# Recognition of a cupin domain by a helical minibinder

A tryptophan sits in a loop of the target, a cupin type-2 domain-containing protein from unclassified Acidobacteriota. With nearby tyrosines, leucines and a phenylalanine, it forms a largely nonpolar patch bordered by histidines and charged side chains. The partner examined here is a 90-residue minibinder. All structures and outcomes are computed rather than measured, and real binding may differ.

Target sequence: MVDVTIKRFDELESYHGQFLYASRGLGVTAWGMNVLKLPPNWPDYPDHDHAKEGQEEAYVVLQGRARLSAGGESWDLVPGTLVRVGANQKRKIVPGPEGVTILALGGTPGKAYEPPTRSKSAK

Starting binder: GELKKLKKLLEDLFDELNEEEQFVFADLLFKFKKKAKKDKKNAKKYFKEVLKKFKKRFGKDEPGLEALEKFVDDPKDKYARKLILEAFGV

Modelled complex:
């Protein structure tokens, strides 16, 4: 039995085809992973963070472009751009005129350093 | 003022939500804005629908959601509609 799972975006469960539950669809349990398809007039609502969960995030721009703002600074994001945002950093993503597709990854800092094989039973 | 209070309540709610919840709430607001632009007199009703749909989808009682519900459900607040329209640029 091969422990490999392969899914195309259109095989993933989603919210209206715009928020694709990638980690759920693949069975990934070690981190959060979702695909976000933001249309051009996506609402410019409050900056947000993940301080409550302690969740560090990374973004990968797959298609389209967006502007990221945080801490009074802003940056243009184009396909192939990688972003890391700390859990306590409020941020906002504004899609460009054709929208943007982003792979979002989330995890709790520290857990990525300790694979299960190193910490099993030896506590 | 009351506009500042409403904006603060929205910010506080977003800070309570995870990524999926934030996305869904933003989408519901996106659709709310379209409805409210076409029918401003019912904007309060449409905003209450956002809160109801969000609550139904995710269940439970986030403190920020409860606070927004109380703000919107004030039966004597004839200014709630105007504040909602102004807060969302409708």
């Amino acid at each position: 039995m091969v422990d490999v799972t392969i899914k195309r975006f259109d095989e993933l469960e989603s919210y209206h085809g715009q928020f694709l539950y990638a980690s759920r669809g693949l069975g990934v349990t070690a981190w959060g992973m979702n695909v976000l398809k933001l249309p051009p007039n996506w609402p410019d609502y409050p900056d947000h963070d993940h301080a409550k969960e302690g969740q560090e995030e990374a973004y990968v721009v797959l298609q389209g472009r967006a502007r990221l703002s945080a801490g009074g600074e802003s940056w243009d994001l184009v396909p192939g751009t990688l972003v890391r945002v700390g859990a306590n950093q409020k941020r906002k993503i504004v899609p460009g005129p054709e929208g943007v597709t982003i792979l979002a990854l989330g995890g709790t800092p520290g857990k990525a350093y300790e694979p299960p094989t190193r910490s099993k039973s030896a506590k | 003022g009351e506009l500042k209070k409403l904006k603060k309540l929205l910010e506080d709610l977003f800070d309570e939500l995870n990524e999926e919840e934030q996305f869904v709430f933003a989408d519901l607001l996106f659709k709310f804005k379209k409805k409210a632009k076409k029918d401003k007199k019912n904007a309060k009703k449409y905003f209450k629908e956002v809160l109801k749909k969000f609550k139904k989808r995710f269940g439970k009682d986030e403190p920020g959601l409860e606070a927004l519900e109380k703000f919107v459900d004030d039966p004597k607040d004839k200014y709630a509609r105007k504040l909602i329209l102004e807060a969302f640029g409708v």

In the starting model, the binder's second helix lies across this tryptophan, Trp42. Binder Phe23 meets it together with target Tyr15, Gln18, Phe19, Leu36 and Leu38, while the first and third helices add contacts. Each mutant is made from the current lead, the best design so far, and compared with it.

## F14Y and Q22I

Binder Phe14, in helix 1, rests against target Tyr45, and binder Gln22, in helix 2, hydrogen-bonds to target His48. In the F14Y/Q22I mutant, predicted recognition of the target is about the same, and the starting design stays the lead.

The pose shifts, bringing Tyr14 onto target Pro46 and Ile22 against target Tyr45, Pro46 and His48. Binder Glu21 gains a salt bridge to target Arg118, but binder Glu11 and Leu29 lose their contacts, so the changes may cancel.

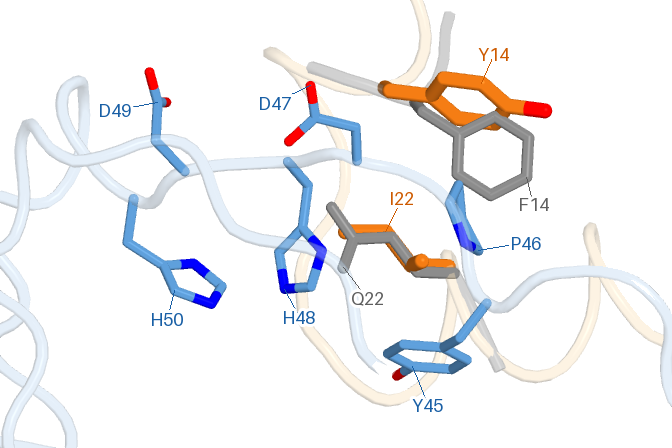
Q22I and F14Y near target Tyr45, Pro46 and His48, with old side chains in gray, new ones in orange and target residues in blue. Only one of the repeated predictions is pictured each time, with dashes for its possible hydrogen bonds; the text follows the consensus of the predictions, so the two can differ.

## D27S and L29P

In binder helix 2, Asp27 hydrogen-bonds to target Tyr15 and touches Trp42, while binder Leu29 meets target Tyr45. The computed binding call for D27S with L29P is a large loss, and neither is kept.

No reliable pose emerges. Proline lacks the amide hydrogen that a helix needs and probably distorts this one, although removing the aspartate may also contribute.

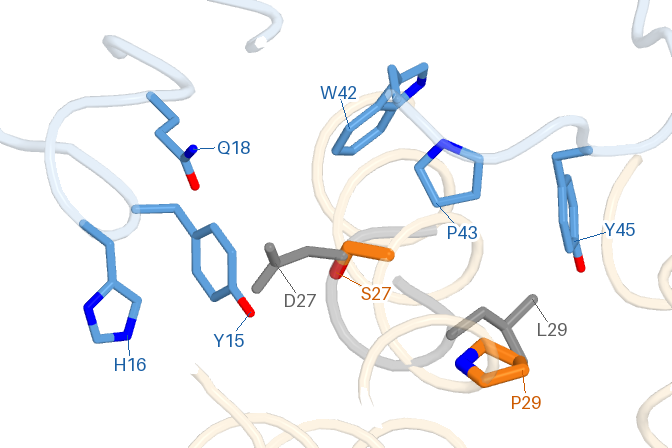
D27S and L29P with target Tyr15, Trp42 and Tyr45.

## R57Y and F88L

Binder Arg57, in helix 3, lies against target Tyr15 and hydrogen-bonds to Tyr21. Binder Phe88, in helix 5, only grazes target Tyr45. Predicted binding after R57Y and F88L remains comparable, leaving the lead unchanged.

Tyr57 keeps the contact with target Tyr15 but not the hydrogen bond, and Leu88 has no lasting partner. A ring can apparently substitute for the arginine's packing here.

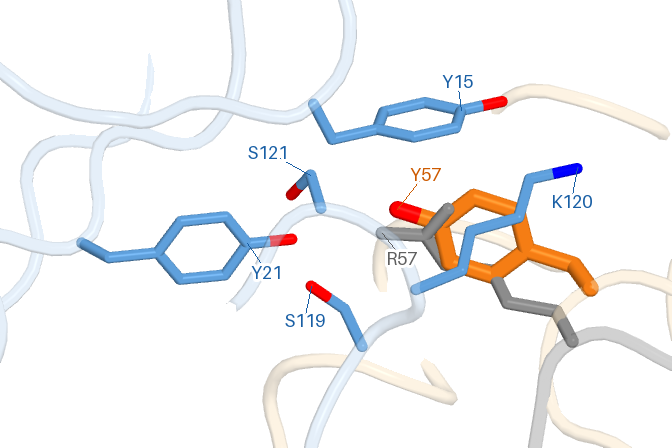
R57Y beside target Tyr15 and Tyr21.

## L10F and F23M

Binder Leu10, in helix 1, makes no stable target contact, whereas Phe23 occupies the nonpolar patch. With L10F and F23M, the modelled interaction is undermined, and the mutant is dropped.

Phe10 reaches target Tyr45 and Pro46, but Met23 no longer meets target Tyr15 or Leu36. A flexible thioether probably fills the patch less well than a broad ring.

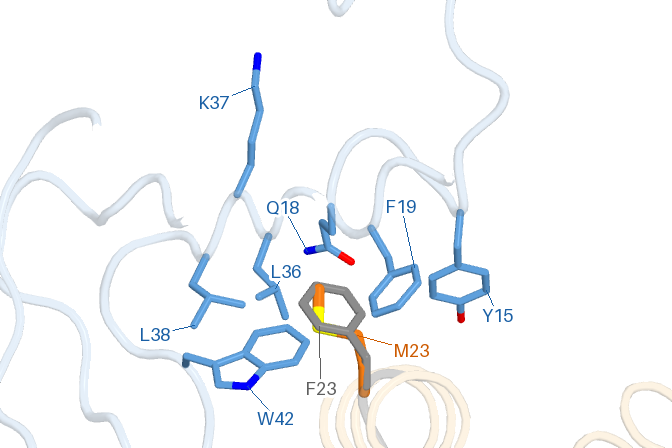
F23M among target Tyr15, Phe19, Leu36, Leu38 and Trp42.

## L9A, F14Y, D15S and E62F

Binder Leu9 has no regular partner, Phe14 meets target Tyr45, and the binder's loop residue Glu62 brushes target Lys52. Binder Asp15 forms a salt bridge with target Lys90 but lies near the like-charged Asp49. In this quadruple mutant, predicted recognition is better, and all four mutations pass into the current lead.

Tyr14 contacts target Pro46 and His48, Ser15 lightly touches target Lys52, and Ala9 and Phe62 make no lasting contact. Relief of repulsion from target Asp49 is a plausible cause, though no mutation is isolated.

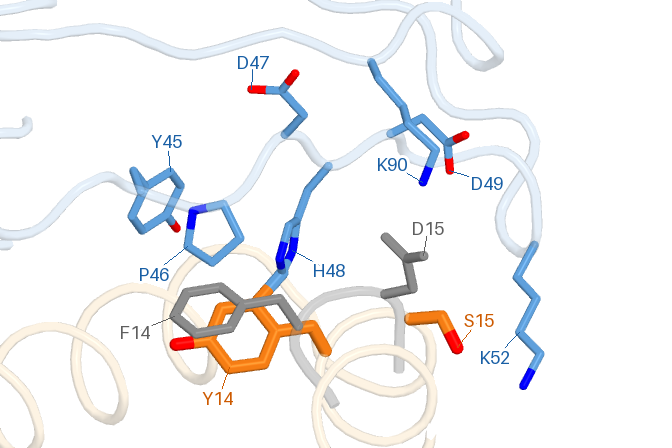
F14Y and D15S near target Pro46, His48, Asp49 and Lys90.

## F23M and V24F

Binder Phe23 spans the nonpolar patch, and its neighbour Val24 touches target Tyr15. The binding call for F23M with V24F is a large predicted loss, so the lead stands.

The binder cannot be placed with confidence. Both mutants carrying Met23 fare poorly, and a bulky ring at position 24 may add crowding.

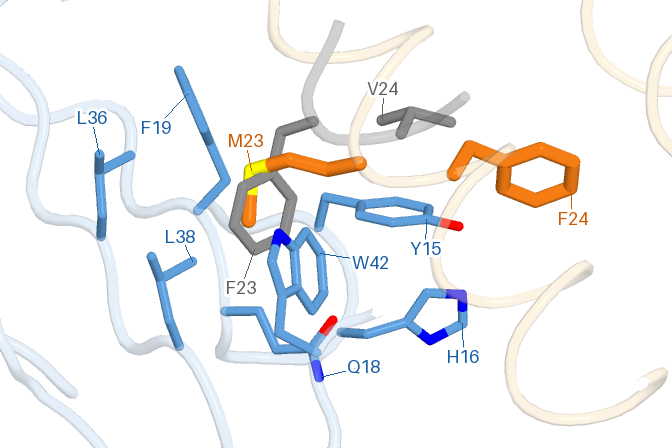
F23M and V24F with target Tyr15, Phe19 and Trp42.

## E20D and F23Q

Binder Glu20 lies along target Phe19 and Tyr21, hydrogen-bonding to the latter, one helical turn from binder Phe23 in the patch. After E20D and F23Q, predicted binding deteriorates sharply, and both are discarded.

There is no dependable pose to inspect. Glutamine would put a polar amide among nonpolar groups, and the shorter aspartate might not reach target Tyr21.

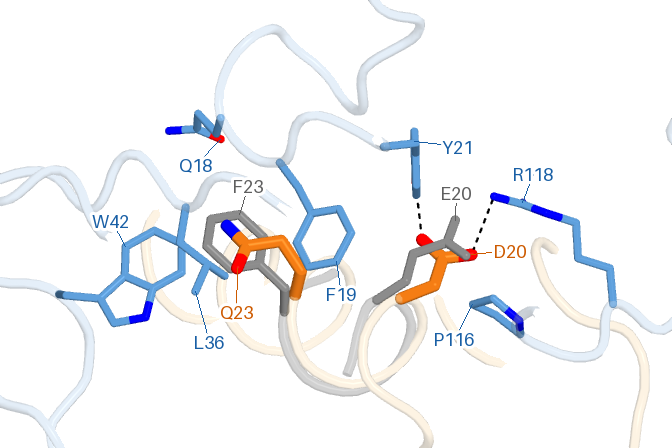
F23Q and E20D with target Phe19, Tyr21, Leu36 and Trp42.

## E19L, E21K, F58Y and P63W

Binder Glu19 touches target Phe19 and hydrogen-bonds to Asn34, close to the target's acidic Glu57. Binder Glu21 skims target Ser119, while binder Phe58 and Pro63 lack stable contacts. These four mutations are predicted to undermine the interaction and are not retained.

Leu19 meets target Phe19 and Leu36, and the other new residues find no steady partner. Losing a polar group at position 19 may cost more than the packing returns. Binder Phe30 also loses touch with target Trp42.

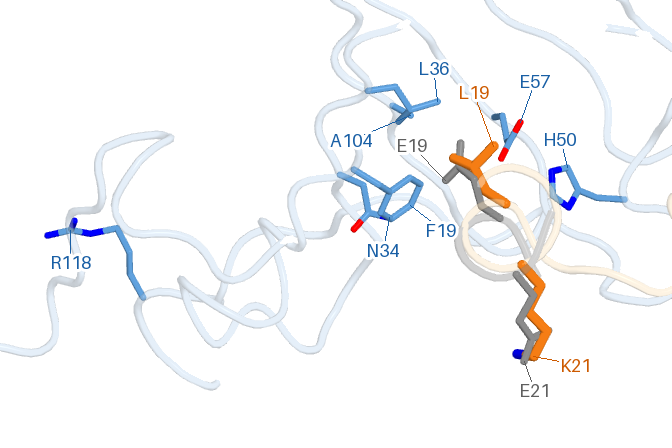
E19L and E21K near target Phe19, Asn34, Leu36 and Glu57.

## Y14F, E20F, E21D and V24I

Binder Tyr14 contacts target Pro46 and His48. In binder helix 2, Glu20 hydrogen-bonds to target Tyr21, Glu21 grazes target Ser119, and Val24 meets target Tyr15. In this mutant, computed recognition is poorer, and the lead is unchanged.

Asp21 gains hydrogen bonds to target Ser119 and Phe20 reaches target Pro116, but the bond from position 20 to target Tyr21 disappears. Binder Glu19, Gln22 and Arg57 also lose packing, suggesting that peripheral gains do not repay central losses.

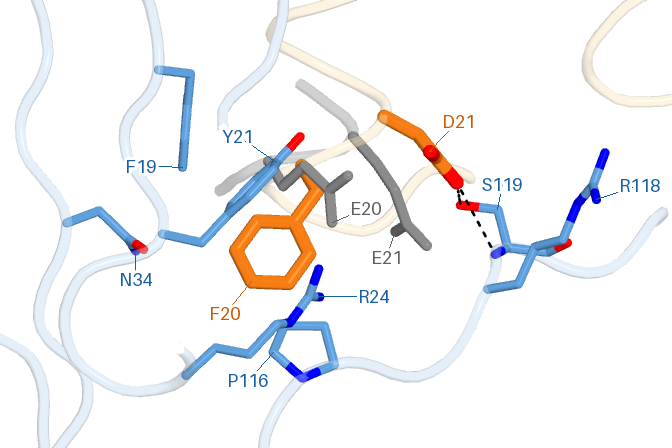
E20F and E21D near target Phe19, Tyr21, Pro116 and Ser119.

## E19Q and E20V

Binder Glu19 and Glu20 both touch target Phe19, and they hydrogen-bond to target Asn34 and Tyr21, respectively. The predicted binding call for E19Q with E20V is a loss, and the pair is set aside.

Gln19 replaces a like-charge approach to target Glu57 with a hydrogen bond, which looks favorable. Val20 preserves the packing but cannot hydrogen-bond to target Tyr21, making it the likelier source of the loss.

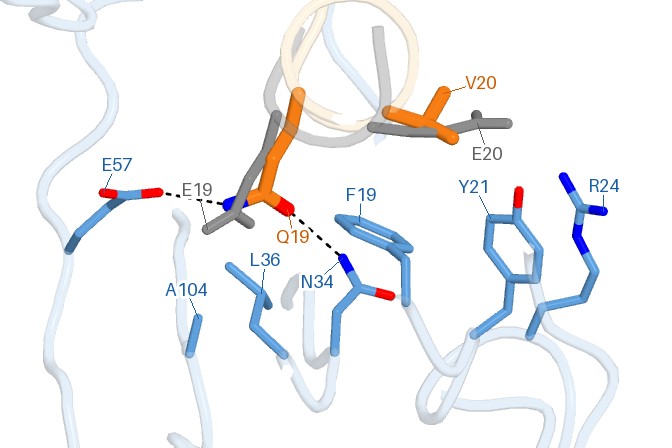
E19Q and E20V near target Phe19, Tyr21, Asn34 and Glu57.

## Q22I and F30S

Binder Gln22 rests on target His48, and binder Phe30, farther along helix 2, covers target Asn41, Trp42 and Pro43. Predicted binding after Q22I and F30S improves, and this mutant becomes the current lead.

In a shifted pose, Ser30 hydrogen-bonds to target Trp42 and Asp44, and Ile22 nestles against target Tyr45, Pro46 and His48. Binder Lys33 gains a salt bridge to target Asp44, and binder Phe23 reaches target Tyr45. The small hydroxyl side chain may suit this loop better than a ring. Q22I brings no clear gain in its earlier pairing, but it may cooperate here.

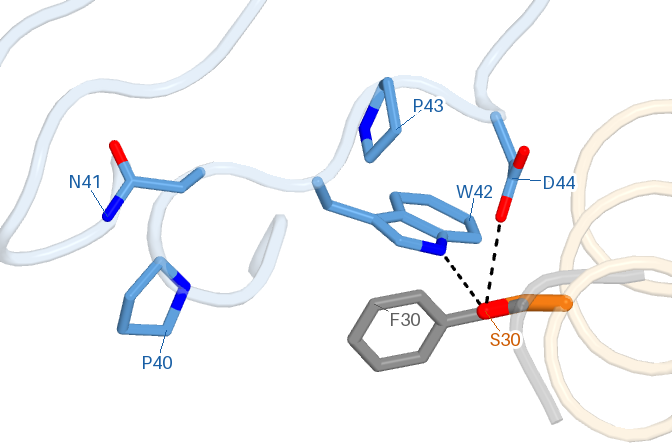
F30S beside target Asn41, Trp42, Pro43 and Asp44.

## E19F, E21K, D27S and F62I

Binder Glu19 touches target Phe19, and binder Asp27 hydrogen-bonds to target Tyr15. The binder's Glu21 and Phe62 make little or no contact. Owing to these mutations, the modelled interaction is severely undermined, and none is carried forward.

The new ring at position 19 meets target Phe19, Leu36, His50 and Ala104, but Ser27 only brushes its neighbours, and Lys21 and Ile62 are unengaged. The lost bond to target Tyr15, a nonpolar group at position 19, or both may be responsible.

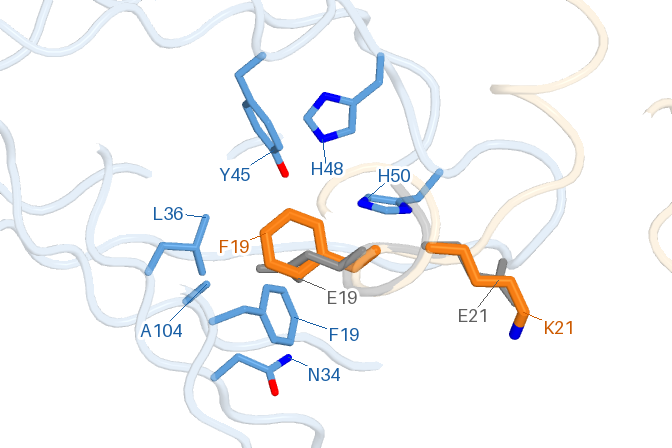
E19F and E21K with target Phe19, Leu36, His50 and Ala104.

## Y14F and K33Y

Binder Tyr14 lies on target Pro46, and binder Lys33 pairs with target Asp44. In the Y14F/K33Y mutant, recognition is expected to be far poorer, so the lead holds.

Phe14 touches target Tyr45 and Pro46, while Tyr33 finds no stable partner. The pose shifts, and binder Ser30 loses its hydrogen bond to target Trp42. The salt bridge may help keep helix 2 aligned with this loop.

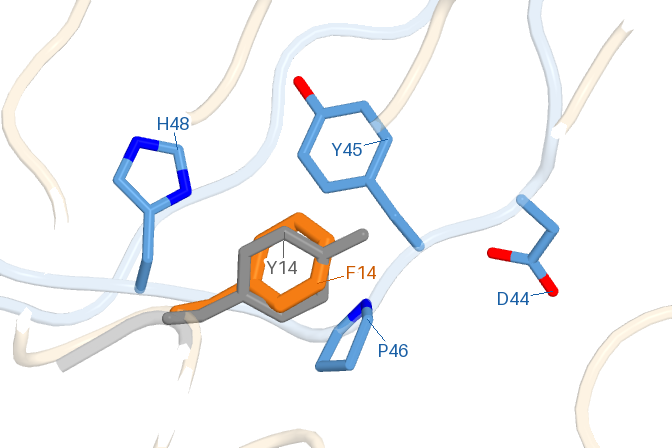
Y14F near target Tyr45, Pro46 and His48.

## E16I and N18W

Binder Glu16, in helix 1, grazes target Lys52, and binder Asn18, in the following loop, skims target His50, Glu53 and Pro116. The computed binding call for E16I with N18W is a loss, and neither is adopted.

Ile16 settles against target Lys52, and Trp18 against target Glu53, Pro115 and Pro116. These added contacts do not explain the result, though covering charged groups with nonpolar ones can be costly.

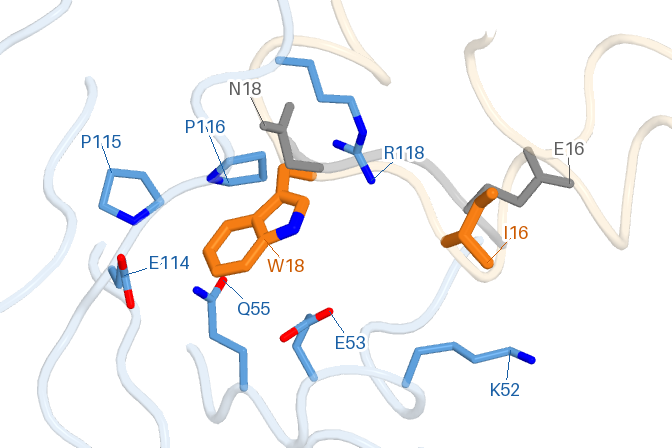
N18W and E16I near target Lys52, Glu53, Pro115 and Pro116.

## Y14F and R57Y

Binder Tyr14 meets target Pro46, while binder Arg57 engages target Tyr15 and Tyr21. After Y14F and R57Y, modelled binding deteriorates, and the lead remains.

Both replacements keep these contacts, although binder Lys31 loses a hydrogen bond to target His16. The cause is unclear. Because R57Y is tolerated earlier and every mutant with Y14F loses ground, the hydroxyl of Tyr14 may matter.

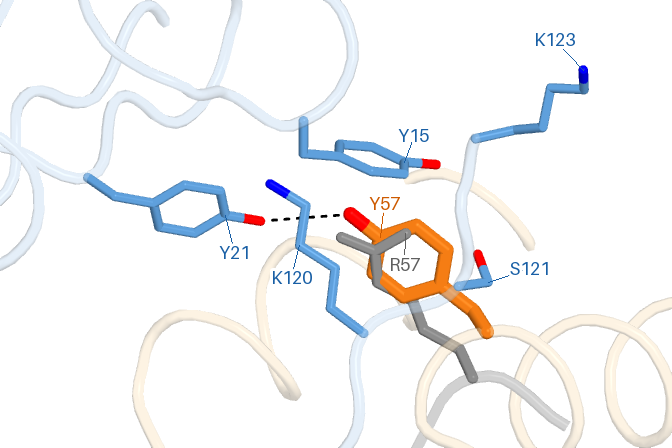
R57Y with target Tyr15, Tyr21 and Ser121.

## E19I, E20Y, V24D and E66H

Binder Glu19 and Glu20 lie against target Phe19, with Glu20 also bonded to target Tyr21. Binder Val24 touches target Tyr15, and Glu66, in binder helix 4, has no regular partner. With these mutations, the predicted interaction is greatly undermined, and the mutant is rejected.

No trustworthy pose results. Removing both helix 2 glutamates while placing a charge against an aromatic ring plausibly mismatches the surfaces.

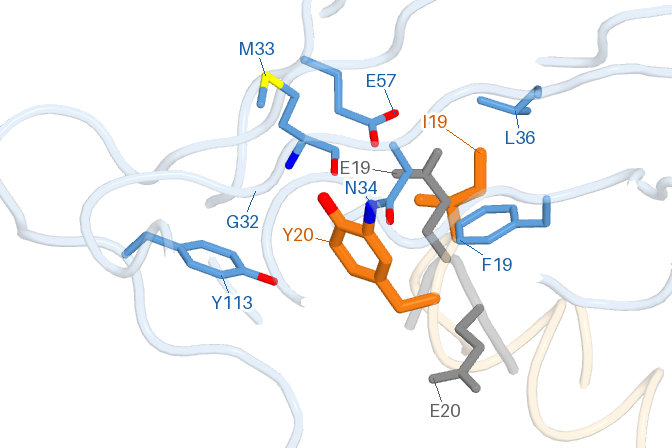
E20Y and E19I with target Phe19, Asn34, Leu36 and Glu57.

## E11S and E19D

Binder Glu11, in helix 1, has no stable contact in the current lead, and binder Glu19 touches target Phe19 near Glu57. In the E11S/E19D mutant, predicted recognition is better, and both mutations join the lead.

Ser11 hydrogen-bonds to target Lys90, Asp19 to target His50, and binder Ser15 to target Asp49. Asp19 remains close to target Glu57, so better hydrogen-bond geometry seems a likelier reason than charge relief at that position. Either mutation could contribute.

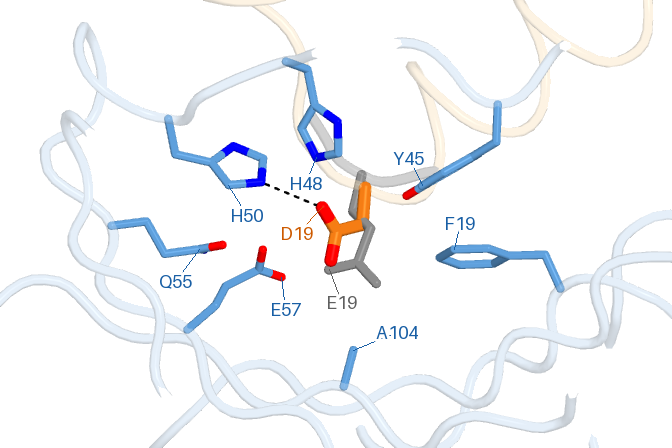
E19D near target Phe19, His50 and Glu57.

## E16N, D27N, A36M and R57T

Binder Glu16 rests against target Lys52, and binder Asp27 hydrogen-bonds to target Tyr15. Binder Arg57 contacts target Tyr15, Tyr21 and Ser121, while binder Ala36 is unengaged. The binding call for this mutant is a large predicted loss, and the lead is kept.

Asn16 hydrogen-bonds to target Lys52 and Asn27 to target Tyr15 and Gln18, but Met36 and Thr57 make no lasting contact. Binder Phe23 also loses target Leu36. Threonine is probably too short to do what arginine or tyrosine does, and the charge at position 27 may matter too.

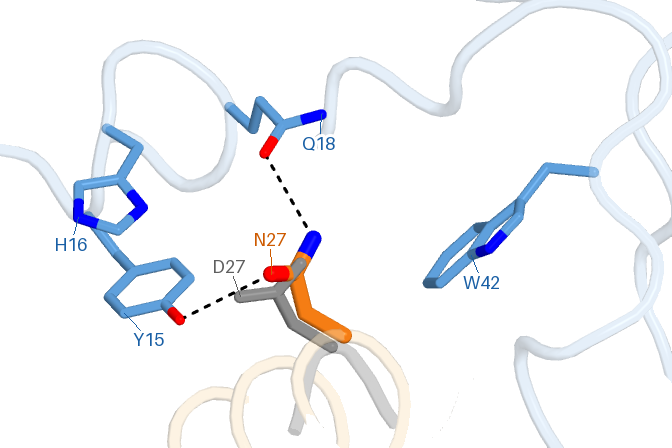
D27N beside target Tyr15, Gln18 and Trp42.

## K52E and R81A

Binder Lys52, in helix 3, and Arg81, in helix 5, make no persistent contact with the target. With K52E and R81A, the computed interaction is essentially undisturbed, and the lead does not change.

Neither replacement engages the target, which probably explains the tolerance.

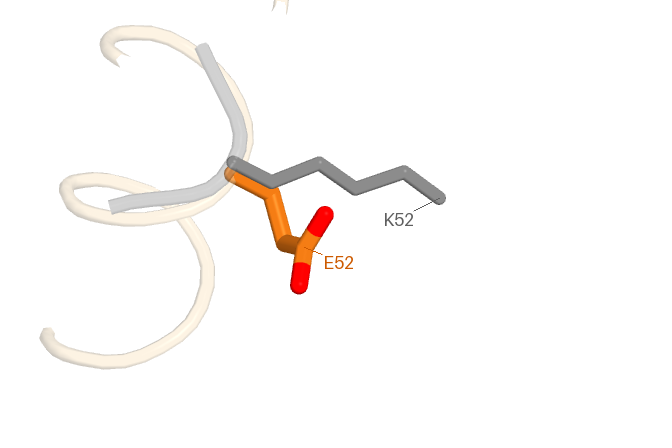
K52E on the binder, with no target residue close enough to be drawn.

## What the target asks of a binder

The best design overall carries L9A, E11S, F14Y, D15S, E19D, Q22I, F30S and E62F. Its predicted binding is far better than that of the starting design, and its interface is modelled with confidence.

Final binder: GELKKLKKALSDLYSELNDEEIFVFADLLSKFKKKAKKDKKNAKKYFKEVLKKFKKRFGKDFPGLEALEKFVDDPKDKYARKLILEAFGV

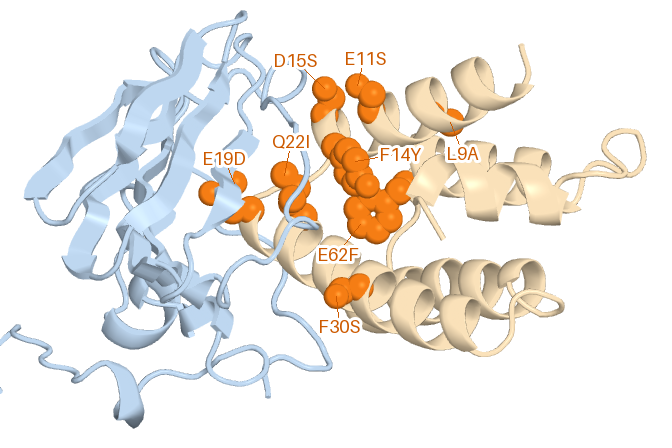
The final complex, with the target in pale blue, the binder in pale orange and side chains that differ from the start as orange spheres.

The predictions favor an intact second helix with a nonpolar centre: binder Phe23 in the patch around target Trp42, Ile22 against target Tyr45, Pro46 and His48, and a compact Val24 beside target Tyr15.

Around that centre, they favor polar side chains of suitable length. Binder Asp19, Glu20 and Asp27 hydrogen-bond to target His50, Tyr21 and Tyr15, respectively, while binder Ser30 and Lys33 hold the target loop at Asp44. In helix 1, the favored set is serine at positions 11 and 15, facing target Lys90 and Asp49, and tyrosine at 14, over target Pro46. Binder position 57 appears to need a side chain long enough to reach target Tyr15.

The predictions argue against proline in helix 2, methionine or glutamine in place of Phe23, nonpolar residues at binder positions 19 and 20, and removal of the charges at 27 and 33. Added bulk often brings new contacts without better predicted binding. Because the mutations come in groups, each of these single-position preferences remains an inference.